A nanobody against the strand face of a PD-(D/E)XK nuclease

A protein surface built largely from β-strands offers a binder little to reach into. The site considered here, on a PD-(D/E)XK nuclease superfamily protein from Actinomycetes, has threonine-rich strands bordered by helices and loops that carry both charged and nonpolar side chains. Threonine presents a hydroxyl and a methyl group side by side, so a partner must balance hydrogen bonding against nonpolar packing while also suiting the charges at the rim.

The target sequence, which may be one domain of the protein, was: MTADPRSFVRPDGTFDLPKMISEFTEFWMEHGEFLTSRDYYHEAAPQLVLMGFLQRVVNGGGYVDREYGVGTGRTDLLIRWPHTAEDGTRRLQREALELKVWREGRADPLRAGLGQLDRYLDRLGLATGVLVIFDQRPNAEDIVERTVITTATSPAGRTVTLVRA

The starting nanobody was: EVQLVESGGGLVQPGGSLRLSCTTSTSFFKEYEMGWYRQAPGKQRELVASIESYGAAVYADSMKGRFTISRDNARNTVFLEMNNLTTEDTAVYYCNAKELIEIGDVRNYWGQGTQVTVSS

Predicted starting complex, target first:
Amino acid sequence: MTADPRSFVRPDGTFDLPKMISEFTEFWMEHGEFLTSRDYYHEAAPQLVLMGFLQRVVNGGGYVDREYGVGTGRTDLLIRWPHTAEDGTRRLQREALELKVWREGRADPLRAGLGQLDRYLDRLGLATGVLVIFDQRPNAEDIVERTVITTATSPAGRTVTLVRA
Amino acid sequence: EVQLVESGGGLVQPGGSLRLSCTTSTSFFKEYEMGWYRQAPGKQRELVASIESYGAAVYADSMKGRFTISRDNARNTVFLEMNNLTTEDTAVYYCNAKELIEIGDVRNYWGQGTQVTVSS
Repeated sequence: MTADPRSFVRPDGTFDLPKMISEFTEFWMEHGEFLTSRDYYHEAAPQLVLMGFLQRVVNGGGYVDREYGVGTGRTDLLIRWPHTAEDGTRRLQREALELKVWREGRADPLRAGLGQLDRYLDRLGLATGVLVIFDQRPNAEDIVERTVITTATSPAGRTVTLVRA
Repeated sequence: EVQLVESGGGLVQPGGSLRLSCTTSTSFFKEYEMGWYRQAPGKQRELVASIESYGAAVYADSMKGRFTISRDNARNTVFLEMNNLTTEDTAVYYCNAKELIEIGDVRNYWGQGTQVTVSS
């Protein structure tokens, strides 16, 4: 099922981040293992899948900024969604995502990722954001069972959305 | 409705240990982020530790390895083991459950709190 970019715009003109995340996880459960199964597609490939999905979803209405290159093992994404508010005022919605890949032989990146997200949100002046952890260990649970959307509380006390994939 | 019942608080001497427990009756326990918060007199409620549904834990920096949070999904129970207690740990400790209603919409449930008093 192909995502319709216009289906992610709320009646008030804002970008529907919750819907995007939900549809991405459905897409990921169906296609993610196939798309990332090559031996040389380690931690960088899952981030590219999400970025490609997001670029299609925001195309024509917004922008996706990448703060760090995928090759550094750390990816900060910022969605910028300009829209007209109901009062006619032009606004810019900003949504922050931190992407992490969990590799074999490494600890769960949850705490490190939450710390990095805290610093990113501090820099942007945002109250919350999304942490996405792609479990790319050879012994990871089945993709349907491990793909979940839940919450986490950061060291700074922020409640954030946690996506494990 | 989710009810949280804490137990295990009490009076302890400095250097002592306590184990707090929090039990819920909900069948959705394993989907919740669980946590322990505390509030000392005259202070704001602060995070002590949290544990997400897969068992990964986050601790406030001040705990420095003295406290351990764990969960038993089969018994709908979250624990806080507190070691090497000092008078600065005196507070009411609250169990917290966070239910994700939808992305961006989190419902918090709180227990009534259990008093921990560290005094010689």

Structures and outcomes alike were computed, and every statement about binding rests on a prediction for the interface, with nothing measured. Residues are numbered sequentially along each chain, without an antibody numbering scheme. The nanobody began with CDR1 against the target strand around T151, CDR2 near target L110 and R164, and CDR3 reaching from the strands to target P18. Each step made one or two mutations in the current lead, the best design up to that point.

The first step combined E33->Y in CDR1 with A56->V in CDR2. Binder E33 had hydrogen-bonded to target T151 and T153 and to the backbone of A152 and T153, while binder A56 rested on target L110. The pair was predicted to impair binding severely, and the nanobody could no longer be placed reliably on the target. Either mutation might have been responsible, and neither was kept.

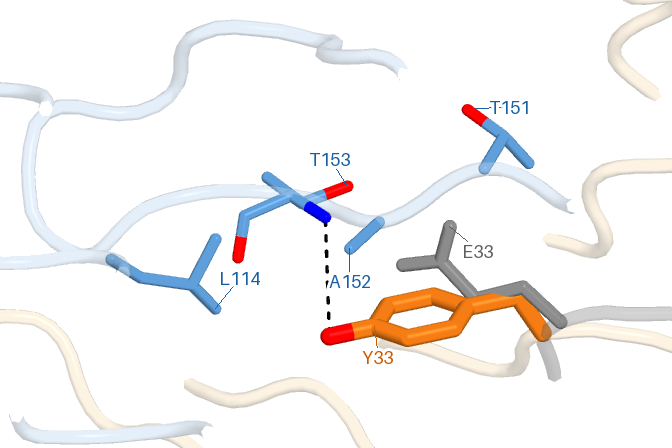
Binder E33->Y beside target L114, T151, A152 and T153, with the old side chain in gray, the new one in orange and target residues in blue. The close-ups each come from a single predicted structure, whose polar contacts are dashed; the discussion ignores those that don't recur across predictions.

The second step made E33->Y alone, exchanging the carboxylate that engaged target T151, A152 and T153 for a phenol ring. This too was predicted to impair binding greatly, and it gave no dependable bound structure. Tyrosine was therefore enough to cause the loss without the valine. The starting interface may have relied on glutamate to hold CDR1 against the strand.

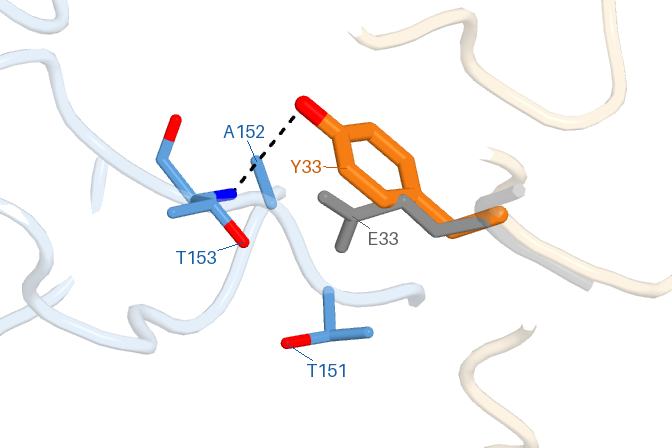
Binder E33->Y with target T151, A152 and T153.

Next came K98->Q in CDR3, where the binder's lysine only grazed target T151, T153 and T159. The prediction was a large impairment of binding, with no trustworthy arrangement of the complex. Such light contacts do not explain the result, although the lysine's charge may have helped to organize the nanobody's own acidic side chains.

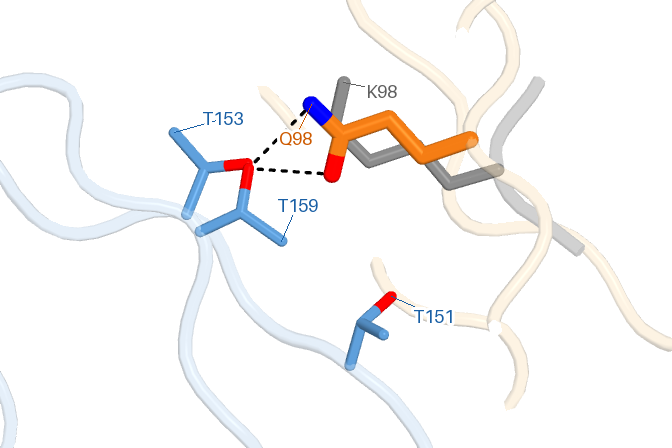
Binder K98->Q near target T151, T153 and T159.

The fourth step paired E33->Y, at the glutamate bonded to the target's threonine strand, with I103->P in CDR3. Binder I103 had lain against target P18, I21, I149 and T161. Together they were predicted to impair binding sharply, and the position of the nanobody became uncertain. Because the tyrosine had already done this alone, the step revealed little about proline.

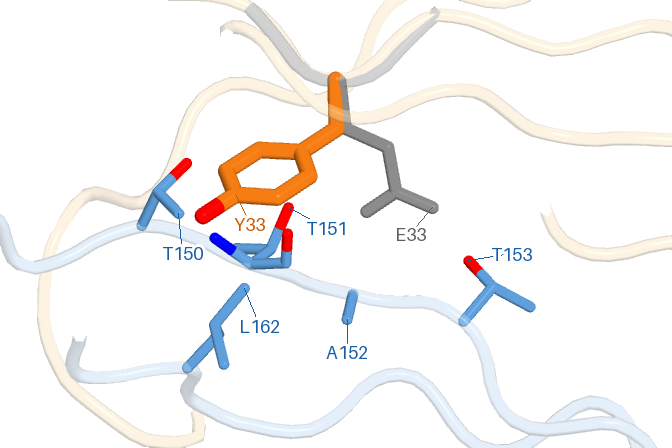
Binder E33->Y, overlaid on the earlier design's pose, with target T150, T151, A152, T153 and L162.

In CDR2, Y59->Q replaced a binder tyrosine that only brushed target R111. Predicted binding was essentially unchanged, so the starting design remained the current lead. Binder Q59 formed a hydrogen bond to target R111 through its backbone, a contact that requires no particular side chain and brought no evident advantage.

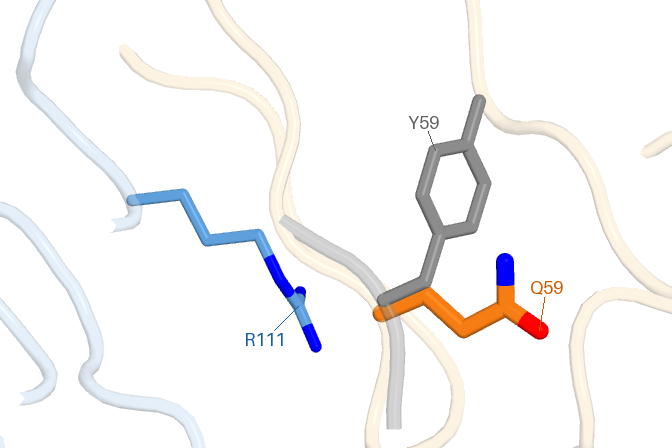
Binder Y59->Q next to target R111.

S50->A removed a hydroxyl from a binder residue at the edge of contact with target T153. The mutation was predicted to leave binding about where it was, and it was not retained. Alanine stayed just as peripheral. Elsewhere, binder E33 lost its hydrogen bonds to target T151 and the A152 backbone, and binder L100 drew away from target T151, which suggested that these particular contacts were dispensable.

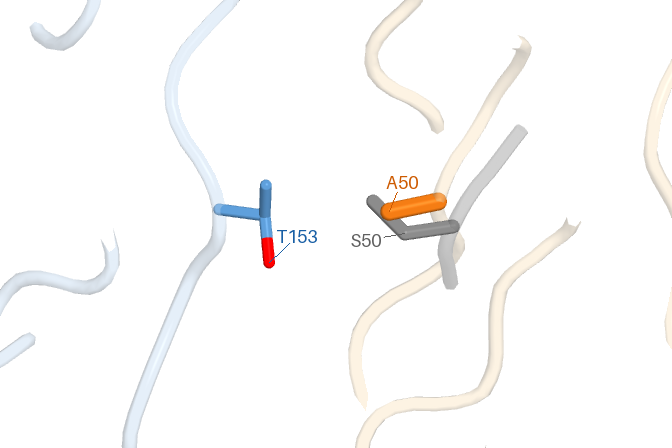
Binder S50->A beside target T153.

The seventh step, L100->D, put a carboxylate in place of the CDR3 leucine that covered target I149, T150 and T151. It was predicted to impair binding heavily, and no credible complex emerged. Aspartate is shorter than leucine and costly to strip of water, so it probably could not replace a nonpolar contact on a stretch of strand with no positive side chain to receive it.

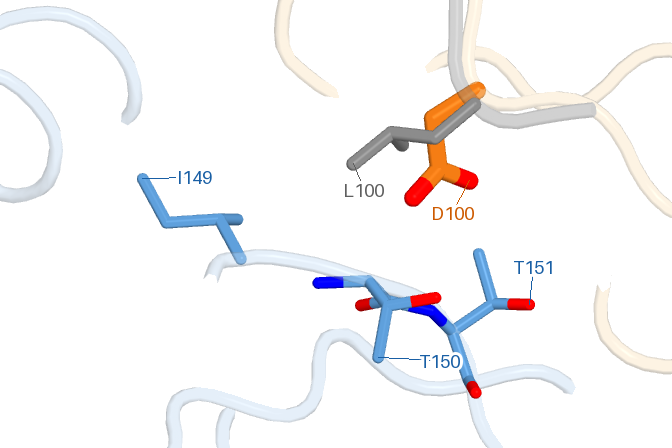
Binder L100->D, superimposed on the earlier design's pose, with target I149, T150 and T151.

K98->M returned to the binder lysine that lay just within reach of target T151, T153 and T159. A severe impairment was predicted, again without a settled binding geometry. Methionine preserves much of lysine's length and flexibility, and glutamine had offered polarity, but both are neutral. Their shared outcome pointed to the positive charge as the useful feature, though the target contacts did not show why.

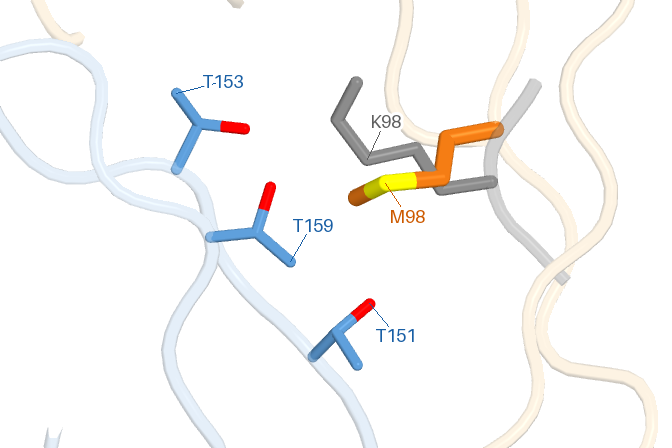
Binder K98->M with target T151, T153 and T159.

Y59->W enlarged the binder ring that skimmed target R111. This was predicted neither to improve nor to impair binding appreciably, and tyrosine was kept. Tryptophan made the same backbone hydrogen bond to target R111 as glutamine had. With such different side chains behaving alike, the position seemed to contribute little to recognition.

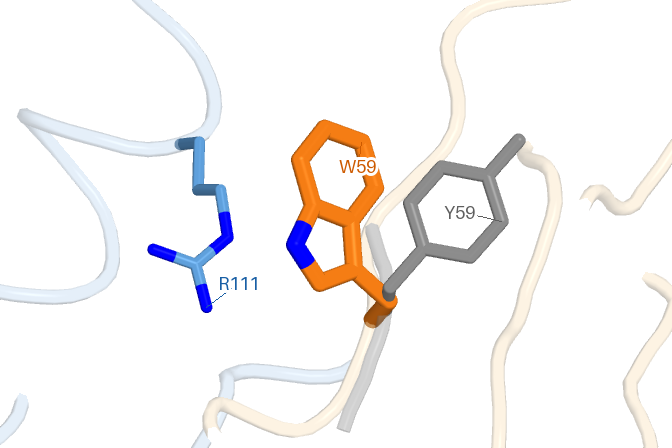
Binder Y59->W near target R111.

The tenth step joined A56->F, at the alanine touching target L110, to I103->K, at the isoleucine on target P18, I21, I149 and T161. The combination was predicted to impair binding greatly and left no reliable model of the contacts. Phenylalanine may have been too bulky, or lysine may have brought charge onto a largely nonpolar patch. The two effects could not be separated.

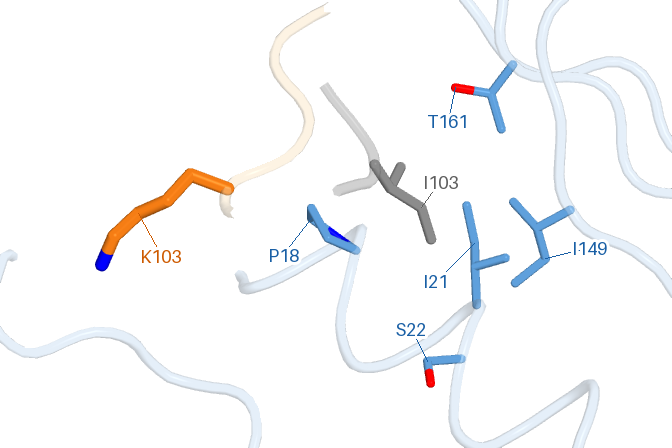
Binder I103->K, laid onto the earlier design's pose, with target P18, I21, S22, I149 and T161.

E33->L substituted a hydrocarbon of roughly similar size for the glutamate bonded to target T151, A152 and T153. Binding was predicted to be badly impaired, and the nanobody found no well-defined placement. Since leucine is smaller than tyrosine, bulk alone seemed an unlikely explanation for the losses here. In this design, the glutamate's polar contacts or its charge probably mattered.

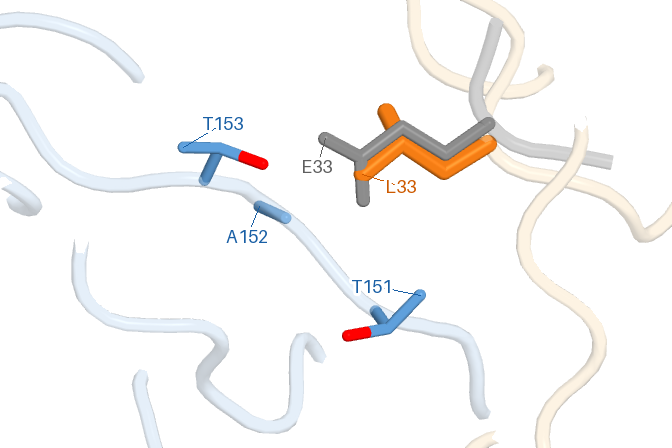
Binder E33->L beside target T151, A152 and T153.

V106->L added a carbon to the CDR3 valine that sat against target T151 and T159. Small as it was, the mutation was predicted to impair binding severely, with no convincing bound structure. Leucine reaches farther and branches farther from the backbone, so it may have fitted the space poorly or altered the shape of the loop.

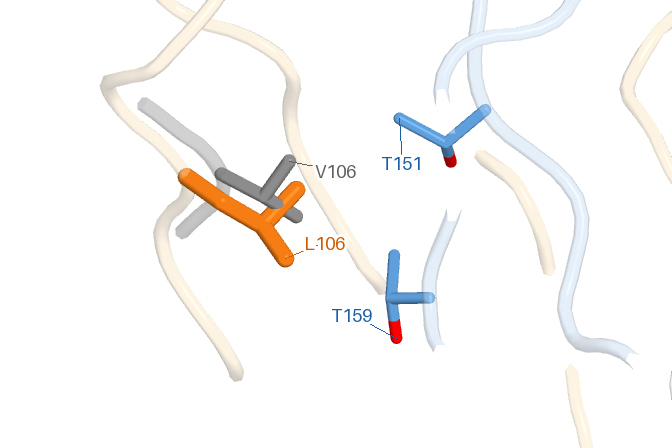
Binder V106->L with target T151 and T159.

With E33->F, a ring lacking any polar group replaced the glutamate and its hydrogen bonds to target T151 through T153. The mutation was predicted to impair binding by a wide margin, and the complex was again poorly defined. Like tyrosine and leucine, phenylalanine apparently could not supply what glutamate gave the starting design, which was still the current lead.

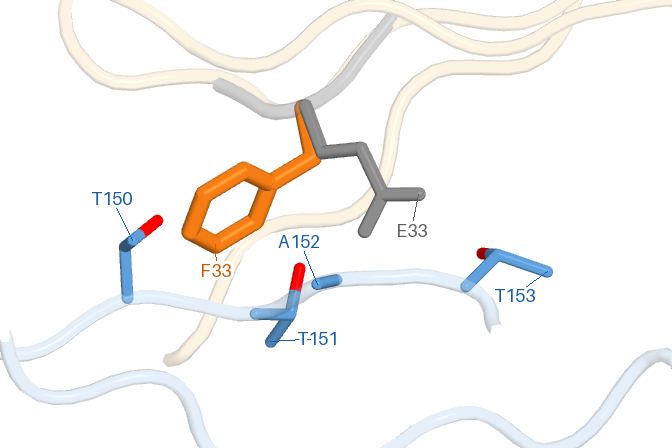
Binder E33->F, overlaid on the earlier design's pose, with target T150, T151, A152 and T153.

The fourteenth step combined A56->V and I103->P. The alanine had touched target L110, and the isoleucine target P18, I21, I149 and T161. This pair was predicted to improve binding and became the current lead. Binder V56 spread across target D108, L110 and R111, while binder P103 settled on target L17, P18 and T161. Binder Y54 also gained a hydrogen bond to the backbone of target R146, and binder E102 came against target P18. Valine may have filled spare room while proline stiffened CDR3, but neither was tested alone. Both had previously appeared only alongside E33->Y, which could have masked any benefit.

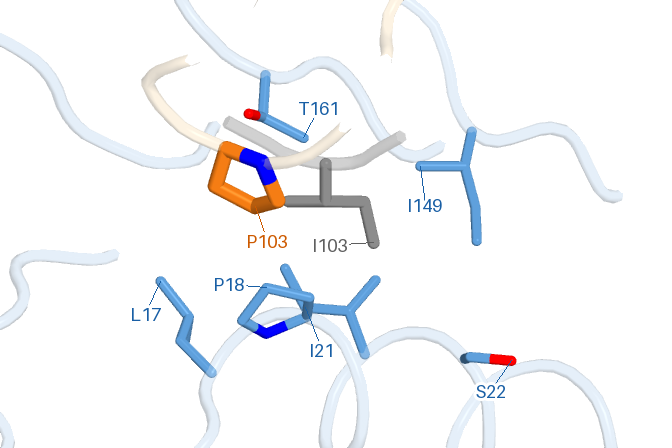
Binder I103->P among target L17, P18, I21, S22, I149 and T161.

E31->K then reversed a charge in CDR1, at a residue whose backbone hydrogen-bonded to target T150. An improvement in binding was predicted, and the lysine was carried forward. Its own backbone bond was unchanged, but its neighbor, binder K30, gained a salt bridge to target E141 and a hydrogen bond to the backbone of target E145. The likely effect was indirect, with a more positive loop better able to approach this acidic edge of the site.

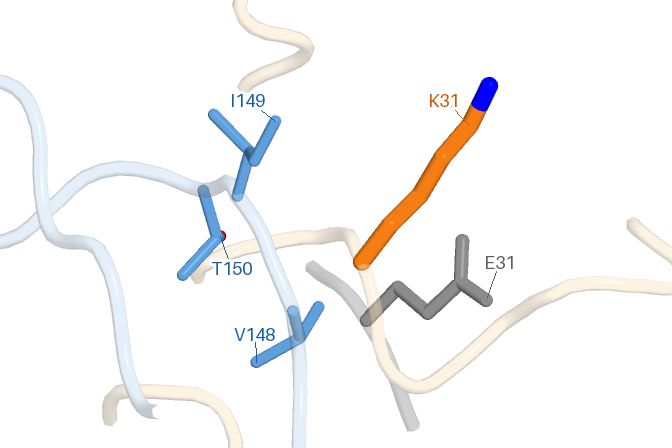
Binder E31->K near target V148, I149 and T150.

V56->Y placed an aromatic ring where the binder's valine met target D108, L110 and R111. It was predicted to impair binding, and valine stayed. Tyrosine reached target L110, R111 and L114, but binder A57 lost its backbone hydrogen bond to target R111. Binder E52 also parted from target L162, and binder V106 from target T159. The ring probably made room for itself by shifting the nanobody at the expense of other contacts.

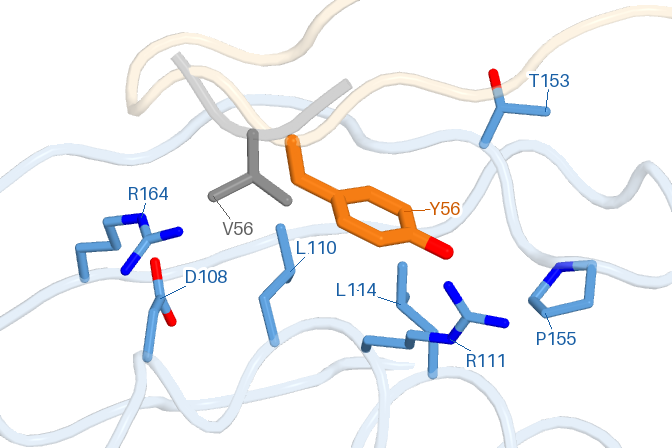
Binder V56->Y with nearby target residues, including D108, L110, R111 and L114.

The seventeenth step made S50->P and G104->V, at binder residues that scarcely met target T153 and T128, respectively. The two were predicted to impair binding and were dropped. Binder P50 pressed on target T153 and binder V58 gained contact with target P155, but binder V104 found no lasting partner. Binder E102 lost its salt bridge to target R10 and its contact with P18, and binder V106 left target T159. These CDR3 losses suggested that the loop needed glycine's backbone freedom, although proline could also have been responsible.

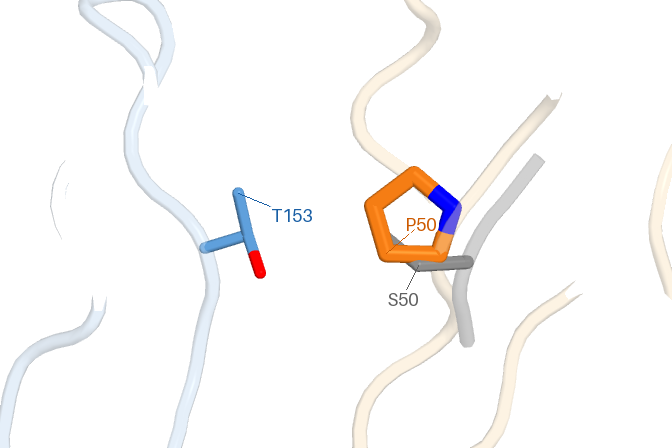
Binder S50->P beside target T153.

E33->Y was then made in the current lead, which now carried K31, V56 and P103. The glutamate still hydrogen-bonded to target T151 and T153 and lay against A152. This time the mutation was predicted to improve binding, and it was kept. Tyrosine rested on target T151 and A152 without those hydrogen bonds. Binder V106 moved from target T159 to T151, while binder E52 and E102 lost contact with target L162 and P18, respectively. Plausibly, an interface better secured elsewhere no longer depended on glutamate and could profit from a ring lying over the strand. P103 alone had not been enough to allow this in the fourth step, nor V56 alone in the first.

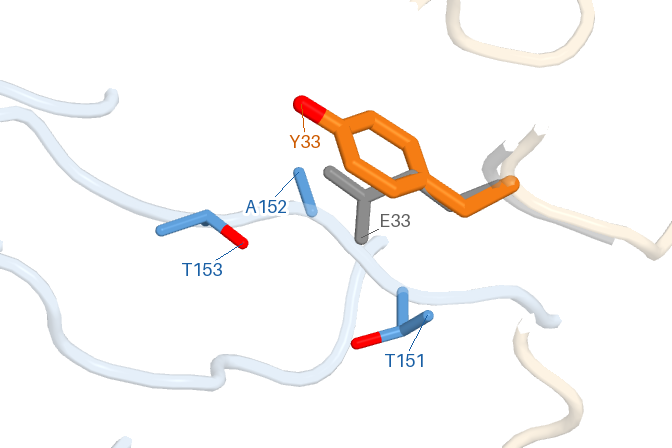
Binder E33->Y against target T151, A152 and T153.

The best design overall thus carried E31->K, E33->Y, A56->V and I103->P. Together these were predicted to improve binding greatly over the start, and the interface was modelled with confidence.

Its sequence was: EVQLVESGGGLVQPGGSLRLSCTTSTSFFKKYYMGWYRQAPGKQRELVASIESYGVAVYADSMKGRFTISRDNARNTVFLEMNNLTTEDTAVYYCNAKELIEPGDVRNYWGQGTQVTVSS

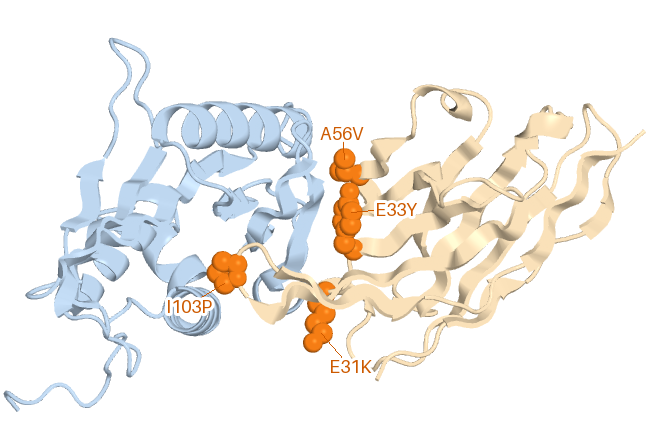
The whole final complex, with the target in pale blue, the binder in pale orange and the side chains that differ from the start as orange spheres.

For this target, the predictions favored uncharged side chains over the central strands, with binder Y33 on target T151 and A152, binder L100 on target T150, T151 and T161, and binder V106 on target T151. On the flanks they favored, as a pair, the compact binder V56 around target L110 and binder P103 on target L17 and P18. Complementary charges lined the modelled rim, where binder K30, E52 and E102 met target E141, R164 and R10, respectively, and lysine was preferred to glutamate at binder position 31. Binder Y54 added aromatic packing on target W102 and R164.

Within the binder, the predictions argued against aspartate at 100, leucine at 106, a large ring at 56, removal of the charge at 98, and the pairs F56 with K103 and P50 with V104. They were indifferent to the changes at 59 and to alanine at 50. At position 33 they favored glutamate in the starting interface and tyrosine only once K31, V56 and P103 were present, so a side chain rejected in one setting may deserve another look after the rest of the interface has changed.